User: The target is a DNA-binding MarR family transcriptional regulator from Actinomycetes.
Target sequence: MPDKSSAPRVPSRTEITEIVGFLPLIAAFFDKARADMPADHEETFVGRGLTSRHGAVCVQLVPDQSLSVGELAARMGLALSTVSELVGDLDRAEWVSRTPDPANRRRTLVRLRPEKRDHMETFVARRAEPLLNALATLTPTQRDGFAAGLRAWAHEIRTWRT
Starting binder sequence: MSIKERAERIFKEVDSLTFDNFDEIDRRIVKLYQEALKLKKEARKSGSGDGPELRPMIRALLDRLMRIFFFLFFFFAIARL

The predicted pose of the binder on its target:
């Protein structure tokens, strides 16, 4: 009896090879993440309780400017209170500094401490730019397909041994 | 609980992560990293009494935790582009 919901098309061997043929390179790229960070910087960031969200704030500050908490929140799609807390943690850990905005004394400007900037610039160049550059070459439809494929794969991984 | 047993418990917790809430996983990975660092320091003080495979096991644990950390970092840093 034919299935009216019709099964998805089974990918050809060639299609499968193209999709998974890049996995060793991608896996090797992520495996290098630790090797590219000096152990003492890893311990002074993650070892002090700073999270990936804190790292994302630092990345926003890599350009040669300061940003207000409001500007950071807008760029990151986060609540003001969340960013204020992240900035406070980073300030206490001596990764950023806070100063009043000379153009608007009611605003606080956040910037990377100079001694931390070089490390963040290197990290961005080595870790973020390949994915950012790849996504920039894709149409919105292609990005949606990429995200859908990753989501489908992650779902199968999550459930295959439960 | 021995240092080896504590490291193995952390490995099991990492392997059980479901990534249903990236912010919760972000905080948990950092806590587990801090625990693993403590184990590294304790293993150095104990010397070779814990067996020759303890240091490589703890290094592998720290490497796995940092891999997840960088994955979450990519998600948070670029997901809003």
């Amino acid at each position: 009896m034919p299935d009216k919901s019709s099964a998805p098309r089974v990918p050809s061997r060639t299609e499968i090879t193209e999709i998974v043929g890049f996995l060793p390179l991608i896996a090797a790229f992520f495996d290098k993440a630790r090797a590219d960070m000096p152990a003492d910087h890893e311990e002074t960031f993650v070892g002090r309780g700073l999270t990936s969200r804190h790292g994302a704030v630092c990345v926003q500050l890599v350009p040669d400017q300061s940003l207000s908490v409001g500007e950071l929140a807008a760029r990151m799609g986060l609540a003001l209170s969340t960013v204020s807390e992240l900035v406070g943690d980073l300030d206490r850990a001596e990764w950023v500094s806070r100063t009043p905005d000379p153009a608007n004394r009611r605003r606080t400007l956040v910037r990377l401490r100079p001694e931390k900037r070089d490390h963040m610039e290197t990290f961005v160049a080595r870790r973020a730019e390949p994915l950012l550059n790849a996504l920039a070459t894709l149409t919105p439809t292609q990005r949606d397909g990429f995200a859908a494929g990753l989501r489908a794969w992650a779902h199968e991984i999550r459930t295959w041994r439960t | 609980m021995s240092i080896k047993e504590r490291a193995e418990r952390i490995f099991k917790e990492v392997d059980s992560l479901t990534f249903d809430n990236f912010d919760e996983i972000d905080r948990r990975i950092v806590k587990l990293y801090q625990e693993a660092l403590k184990l590294k320091k304790e293993a150095r003080k104990s010397g070779s009494g814990d067996g020759p495979e303890l240091r490589p096991m703890i290094r592998a644990l720290l490497d796995r935790l940092m891999r997840i950390f960088f994955f979450l970092f990519f998600f948070f840093a670029i997901a809003r582009l």
The interfaces are generated by models and the effects on binding are predicted by scoring them, so nothing here is measured. The first round makes three substitutions in the binder, Phe19Ala/Arg67Pro/Phe73Arg. How do they fare?

Model: Together they are predicted to diminish binding greatly, so the starting design stays the best so far. Phe73, in the binder's helix 3, packs against the target's Gly55, Ala56, Val59 and Phe123. Arg67, on the same helix, forms a salt bridge with target Asp31, while Phe19, in a loop, only grazes Arg158. The variant's modelled pose is too uncertain to read new contacts. A likely factor is the charge that Arg73 brings to a mostly apolar pocket, though the round can't separate it from the other two changes.

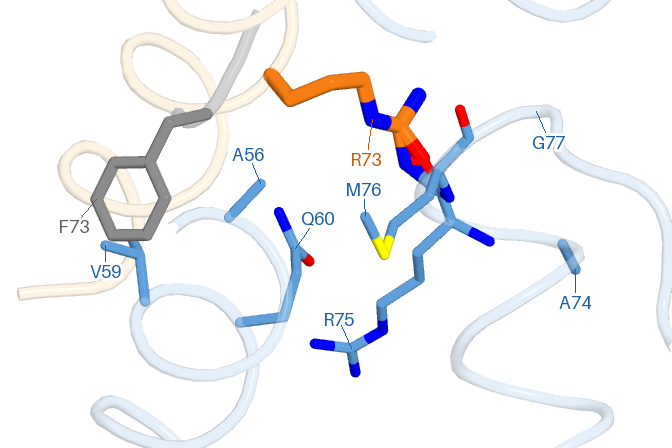
Close-up of Phe73Arg in the binder, old side chain gray and new one orange, with target residues including Ala56 and Val59 in blue. Only one of the repeated predictions is pictured each time, with dashes for its possible hydrogen bonds; a bond that most other predictions lack is treated as absent in the text.

User: Next, from the same starting design, comes Phe70Leu/Phe73Tyr. What happens?

Model: The pair is predicted to diminish binding, and neither change is kept. Both positions lie on helix 3. Phe70 packs on the target's Ala33, Arg34, Met37 and Phe123, whereas Leu70 here keeps only a faint touch on Ala33. Tyr73 stays near Gly55 and Val59 but loses Ala56 and Phe123. The smaller contact area at 70 and the added hydroxyl at 73 may both matter; this round can't say which weighs more.

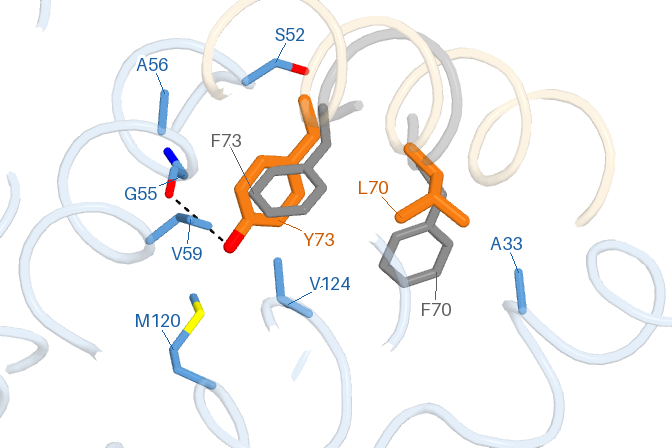
Close-up of Phe73Tyr and Phe70Leu in the binder, near target Ala33, Ala56, Val59 and Met120.

User: How about Phe70Pro/Phe74Asn/Leu81Phe?

Model: This trio is predicted to diminish binding greatly and is dropped. On helix 3, Pro70 still meets target Arg34 and Met37 but gives up Ala33 and Phe123. Phe74, one turn along, packs on Phe30, Arg127 and Ala128; Asn74 keeps only Arg127. In the terminal loop, Phe81 gains contact with Val59. That gain doesn't offset the rest, perhaps because proline fits poorly within a helix and asparagine is too polar for an apolar contact.

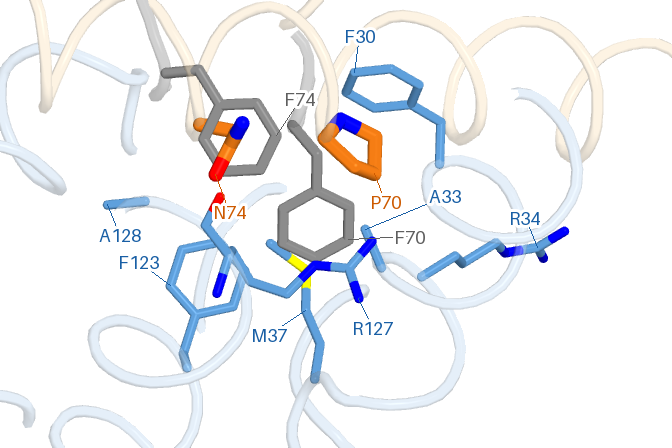
Close-up of Phe74Asn and Phe70Pro in the binder, near target Phe30, Ala33, Phe123 and Arg127.

User: Now a charged residue and an apolar one change together: Lys40Leu/Leu62Ala. What is the effect?

Model: It is predicted to diminish binding, so Lys40 and Leu62 remain. Lys40, on helix 2, forms a salt bridge with the target's Glu43, and leucine has no charge with which to replace it. Leu62, on helix 3, touches Arg34 only lightly, and Ala62 doesn't reach the target. Loss of the charge pair is a plausible reason, but the two effects aren't separated.

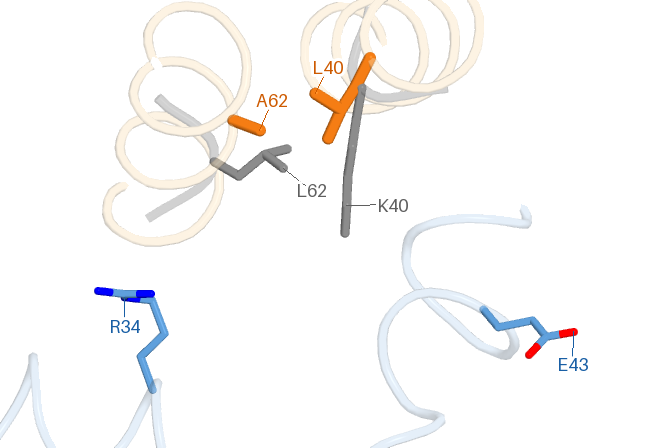
Close-up of Lys40Leu and Leu62Ala in the binder, with target Arg34 and Glu43.

User: What does Asp26Asn/Lys40Phe/Phe74Val do?

Model: Binding is predicted to diminish greatly, and all three are discarded. Asp26, on helix 2, hydrogen-bonds to Thr51 and Ser52 of the target and to the backbone of Ser52 and Arg53. Lys40 holds its salt bridge with Glu43, and Phe74 fills the space by Phe30, Arg127 and Ala128. With the variant, no pose is reliable enough to show what replaces these contacts. Asn26 is still polar but uncharged, which may weaken this anchor; the blame remains shared.

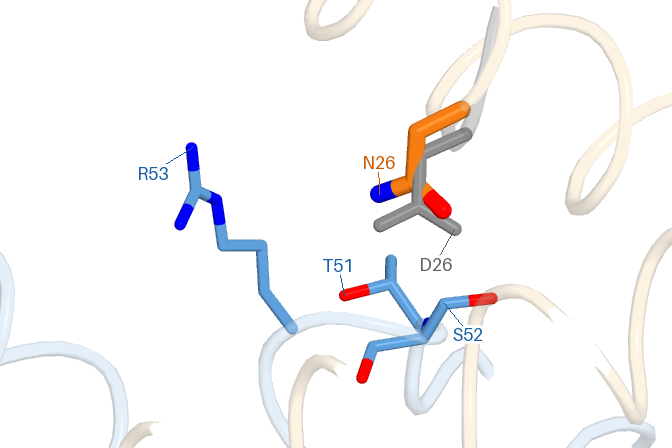
Asp26Asn laid onto the earlier design's pose, beside target Thr51, Ser52 and Arg53.

User: Two helix 3 residues change next, Leu72Asn/Phe74His. Is there an effect?

Model: Yes, the pair is predicted to diminish binding, so the best design so far is unchanged. His74 still packs on the target's Phe30 and Arg127 and adds a hydrogen bond to the backbone of Arg127, but it loses Ala128. Residue 72 hardly meets Ser52 either before or after. The new hydrogen bond evidently doesn't make up for the rest, possibly because histidine is smaller and more polar than phenylalanine.

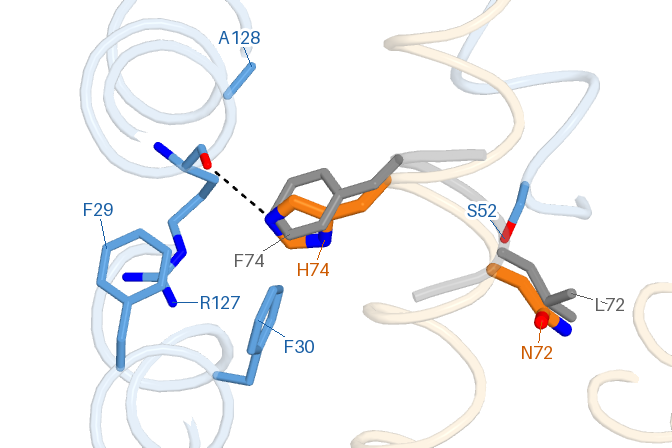
Close-up of Phe74His and Leu72Asn in the binder, near target Phe30, Ser52, Arg127 and Ala128.

User: Phe19Val/Leu62Val/Phe70Tyr is the next set. Where does it land?

Model: It is predicted to diminish binding and isn't adopted. Tyr70 keeps every target contact of Phe70 and adds packing and a hydrogen bond to His41. Val19 in the loop and Val62 on helix 3 make only slight contacts, much as their predecessors do. Away from the changes, binder Leu37 and Lys40 lose their contacts with Glu43. The contacts at the substituted positions don't explain the drop.

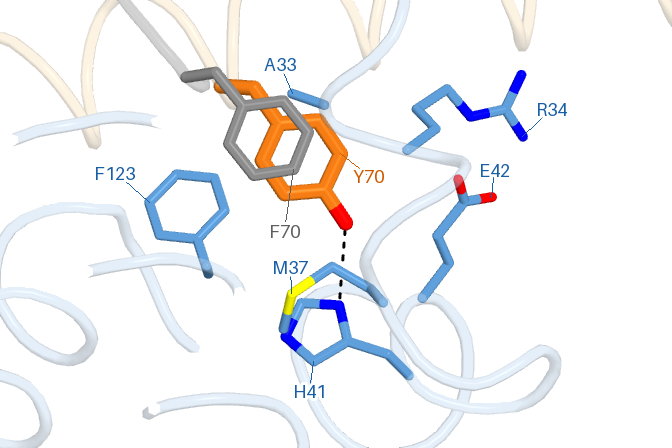
Close-up of Phe70Tyr in the binder, near target Ala33, Arg34, Met37, His41 and Phe123.

User: How does Asp26Leu/Met66Gln/Leu72Thr compare with the best design so far?

Model: Far less well: it is predicted to diminish binding greatly, and the earlier residues stay. Asp26 makes the helix 2 hydrogen bonds to Thr51, Ser52 and Arg53 described above, which a leucine side chain can't make. Met66, on helix 3, packs on the target's Arg34, Glu42 and Val46, and Leu72 sits loosely by Ser52. The new complex isn't placed with confidence, so the loss of polar contacts at 26 is only a likely contributor.

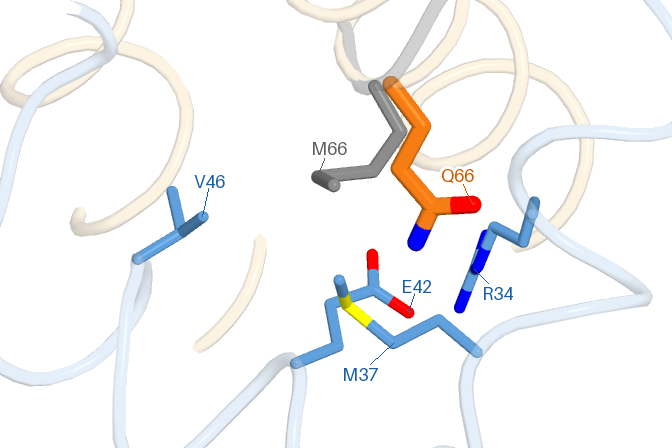
Met66Gln laid onto the earlier design's pose, beside target Arg34, Met37, Glu42 and Val46.

User: Then Tyr33His/Asp63Tyr/Phe69Tyr. What changes?

Model: The set is predicted to diminish binding, so none of it carries forward. On helix 2, His33 keeps the hydrogen bond to target Glu42 but loses Gly47. On helix 3, Tyr63 packs on Arg34 without Asp63's salt bridge. Tyr69 gains a hydrogen bond to His41, yet no longer packs on Thr51 and Ser52 or makes its backbone hydrogen bond to Ser52. Losing the negative charge opposite Arg34 may be part of the cost.

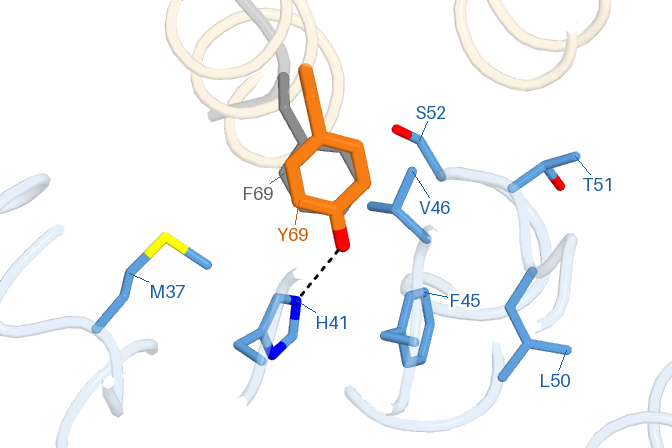
Close-up of Phe69Tyr in the binder, near target His41, Phe45, Val46, Thr51 and Ser52.

User: And Asp20Ser/Arg27Val/Phe74Met?

Model: Binding is predicted to stay about the same, so the starting design keeps its place. Asp20, in a loop, gives up a salt bridge with the target's Arg158, and Ser20 makes no steady contact instead. Residue 27, on helix 2, brushes Thr51 in both versions. Met74 leaves Phe30 and Arg127, holds Ala128 and picks up Leu131. Methionine is also large and apolar, which may help it stand in for phenylalanine here.

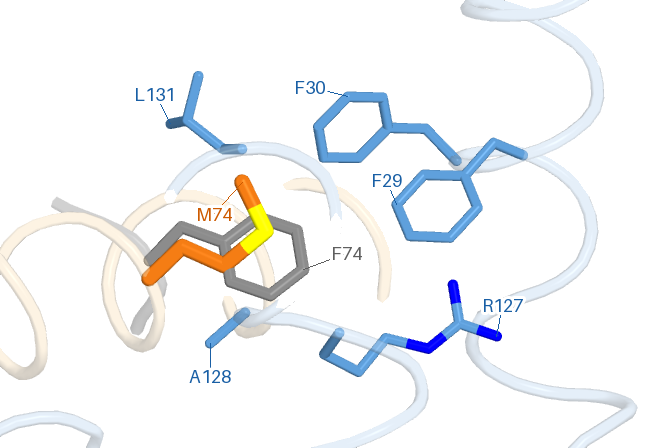
Close-up of Phe74Met in the binder, near target Phe30, Arg127, Ala128 and Leu131.

User: What about Thr18Glu/Asp26Arg/Met66Thr?

Model: It is predicted to diminish binding greatly and goes no further. Thr18, in a loop, hydrogen-bonds to Arg158 through its own backbone. Asp26 holds the Thr51 to Arg53 stretch of the target, and Met66 packs on Arg34, Glu42 and Val46. The variant yields no dependable pose. Arg26 reverses the charge beside the target's own Arg53, a likely source of repulsion, although the other two changes could also contribute.

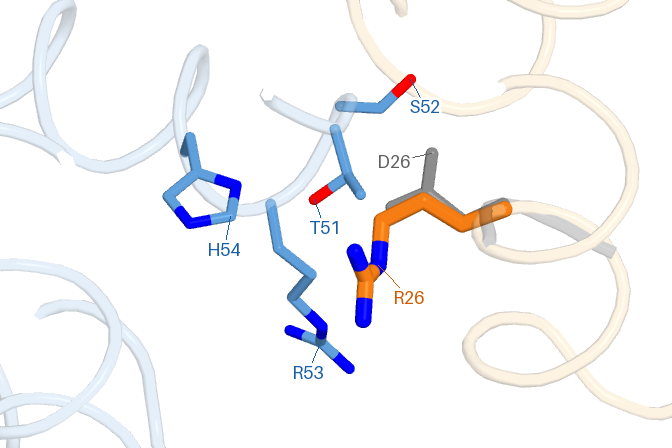
Asp26Arg laid onto the earlier design's pose, beside target Thr51, Ser52, Arg53 and His54.

User: Phe73Arg returns, this time as Phe73Arg/Ala77Ser. How does it do?

Model: Again, binding is predicted to diminish greatly, and Phe73 and Ala77 are retained. Phe73 sits among target residues Gly55, Ala56, Val59 and Phe123. Ala77, one turn further along helix 3, just reaches Ala56 and Gln60. The predicted placement is unreliable once more. Both sets containing Arg73 fare badly, which fits a charge being unwelcome in this apolar patch, but it never appears alone.

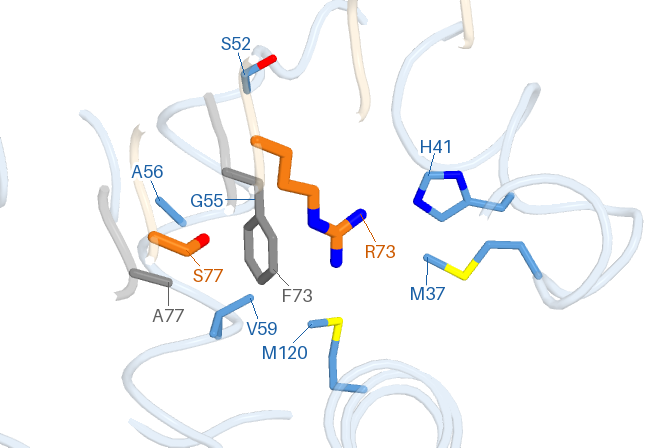
Close-up of Phe73Arg and Ala77Ser in the binder, near target Ser52, Ala56, Val59 and Met120.

User: Leu70 also returns, now with a different partner: Phe70Leu/Ile78Leu. What is the result?

Model: This pair is predicted to boost binding, and it becomes the best design so far. Leu70 packs on the target's Phe30, Ala33 and Phe123, trading Arg34 and Met37 for Phe30. Leu78, near the end of helix 3, keeps Leu131 and swaps Leu132 for Leu135. Leucine suits such apolar surroundings, though credit can't be divided between the two. Leu70's earlier setback came alongside Tyr73, so that result doesn't count against leucine itself.

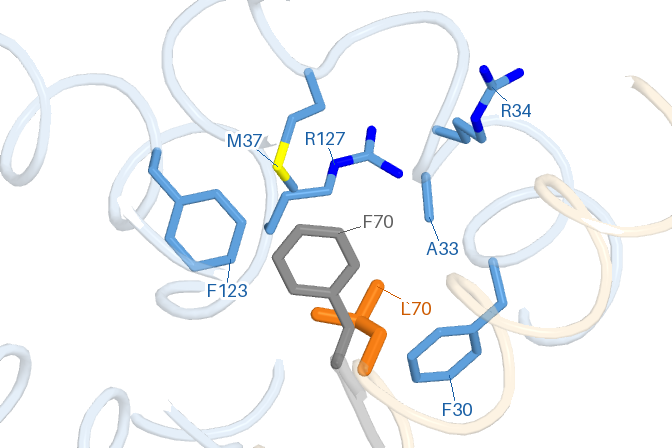
Close-up of Phe70Leu in the binder, near target Phe30, Ala33, Met37 and Phe123.

User: With Leu70 and Leu78 carried forward, what does Phe19Met/Asp23Gln/Ala77Gly do?

Model: It is predicted to diminish binding greatly, so the Leu70/Leu78 design stands. Asp23, on helix 2, forms a salt bridge with target Arg53, and neutral glutamine can't. Phe19 only skims Arg158, while Ala77 lightly touches Ala56, Gln60 and Leu132. The variant's pose can't be trusted in detail. Loss of the Asp23 charge is one likely reason; glycine may also loosen helix 3.

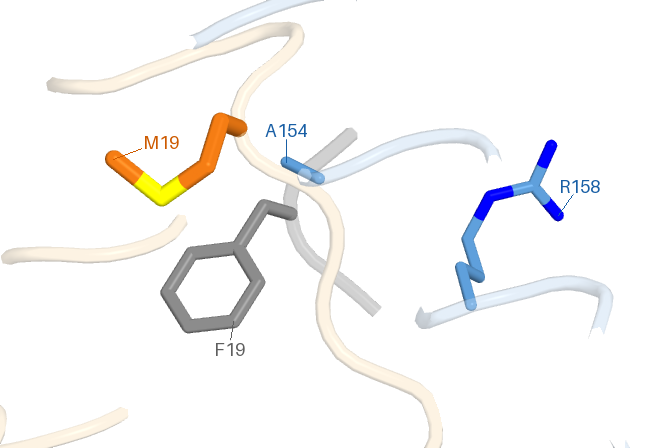
Close-up of Phe19Met in the binder, with target Ala154 and Arg158.

User: Next is Tyr33Phe/Arg59Gln/Asp63Asn. Better, worse or level?

Model: Worse: it is predicted to diminish binding, and none of the three is kept. Phe33 still packs on Glu42 and Val46 of the target but lacks the hydroxyl, and Tyr33's hydrogen bonds to Arg34 and Glu42 disappear. Asn63 packs on Arg34 without the salt bridge that Asp63 makes. Arg59, at the start of helix 3, barely meets Arg34, and Gln59 makes no steady contact. The lost polar links probably matter, in unknown proportion.

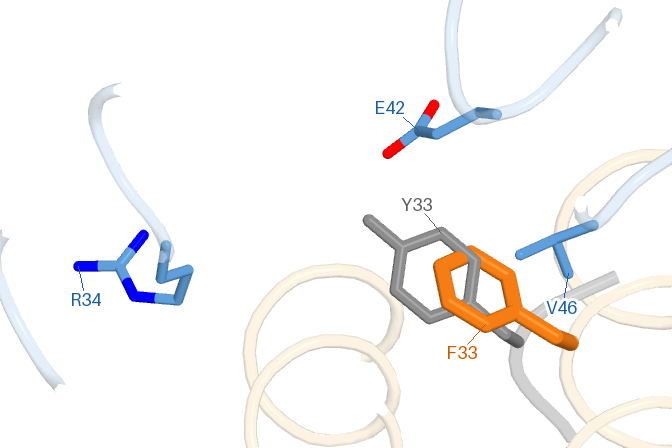
Close-up of Tyr33Phe in the binder, with target Arg34, Glu42 and Val46.

User: And Asp26Ser/Leu62Tyr/Arg80Asn?

Model: Binding is predicted to diminish greatly, leaving the best design so far as it was. Asp26 again gives up its place by Thr51, Ser52 and Arg53. Leu62 packs on Arg34 before the change, and Arg80, in the terminal loop, packs on Met76 though it lies near the like-charged Arg143. No firm pose emerges for the variant. Serine is shorter than aspartate and uncharged, which may leave the site at 26 poorly filled.

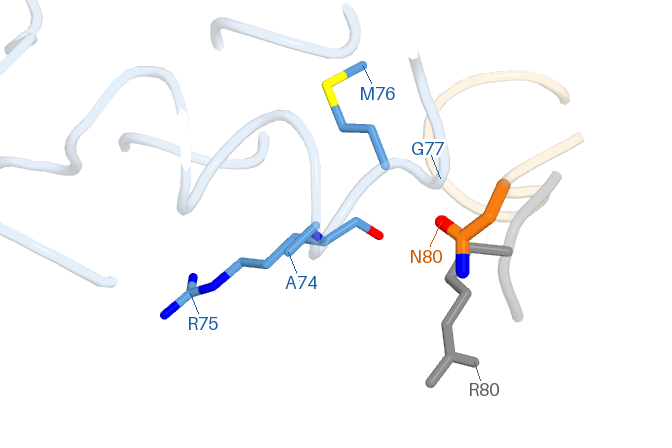
Close-up of Arg80Asn in the binder, near target Ala74, Arg75, Met76 and Gly77.

User: What does Arg59Glu/Arg67Ser/Ala79Phe bring?

Model: It is predicted to boost binding, so all three join Leu70 and Leu78 in the best design so far. Glu59 forms a salt bridge with the target's Arg34, which Arg59 only grazed. Ser67 hydrogen-bonds to the backbone of Phe30. Residue 79, in the terminal loop, has no steady target contact before or after. Swapping a like charge for an opposite one near Arg34 is a sensible partial explanation, but the three aren't tested apart.

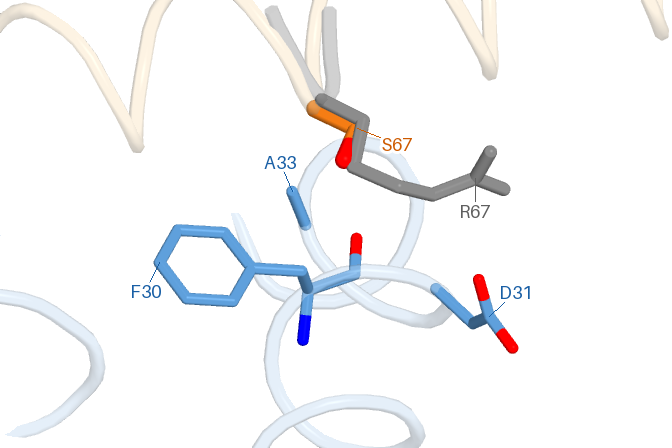
Close-up of Arg67Ser in the binder, with target Phe30, Asp31 and Ala33.

User: From that design, how does Gln34Asn/Ser67Met fare?

Model: It is predicted to leave binding about the same, so Gln34 and Ser67 stay. On helix 2, Gln34 packs on target Gly47 and hydrogen-bonds to its backbone; Asn34 makes the same kinds of contact with Val46 instead. On helix 3, Met67 exchanges Ser67's hydrogen bond to the Phe30 backbone for packing on Phe30. One kind of contact seems to replace another at little net cost.

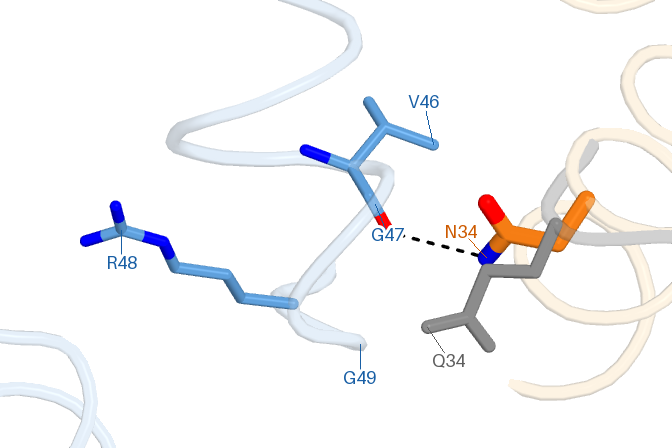
Close-up of Gln34Asn in the binder, near target Val46, Gly47, Arg48 and Gly49.

User: Which design comes out best overall?

Model: The one carrying Arg59Glu, Arg67Ser, Phe70Leu, Ile78Leu and Ala79Phe, which is predicted to bind far better than the start.
Final binder sequence: MSIKERAERIFKEVDSLTFDNFDEIDRRIVKLYQEALKLKKEARKSGSGDGPELRPMIEALLDRLMSIFLFLFFFFALFRL

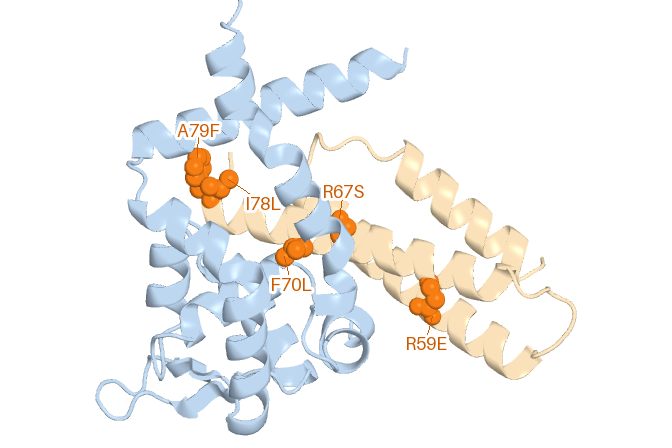
The whole final complex, target pale blue and binder pale orange, with the side chains that differ from the start as orange spheres.

User: So what does this target want from a binder?

Model: The predictions favor an apolar face on helix 3, framed by well-placed charges. Position 73 favors phenylalanine, by the target's Gly55, Ala56, Val59 and Phe123; arginine belongs to two very poor sets, and tyrosine to a weaker one. Position 70 accepts leucine against Phe29, Phe30, Ala33 and Phe123, while the sets with proline or tyrosine do worse. Position 74 favors a large apolar side chain: methionine appears in a set that holds level, whereas those with asparagine, histidine or valine lose ground. Leucine at 78 also belongs to the best design.

Around target Arg34, acids look right. Asp63 and Glu59 both pair with it, and both sets that neutralize Asp63 are weaker. On helix 2, Asp26 looks like the key polar anchor for Thr51, Ser52 and Arg53: asparagine, leucine, arginine and serine all appear in sets that fall far behind, though always with other changes. Asp23 suits Arg53, and Tyr33 offers both packing and hydrogen bonding.

Some places seem more forgiving. Position 34 may take glutamine or asparagine, position 67 serine or methionine, and the loop salt bridge from Asp20 may be dispensable. What to avoid is charge in the pocket at 73, proline within helix 3, and loss of the acids facing Arg34 and Arg53. Since most substitutions arrive in groups, these are leanings to test one at a time.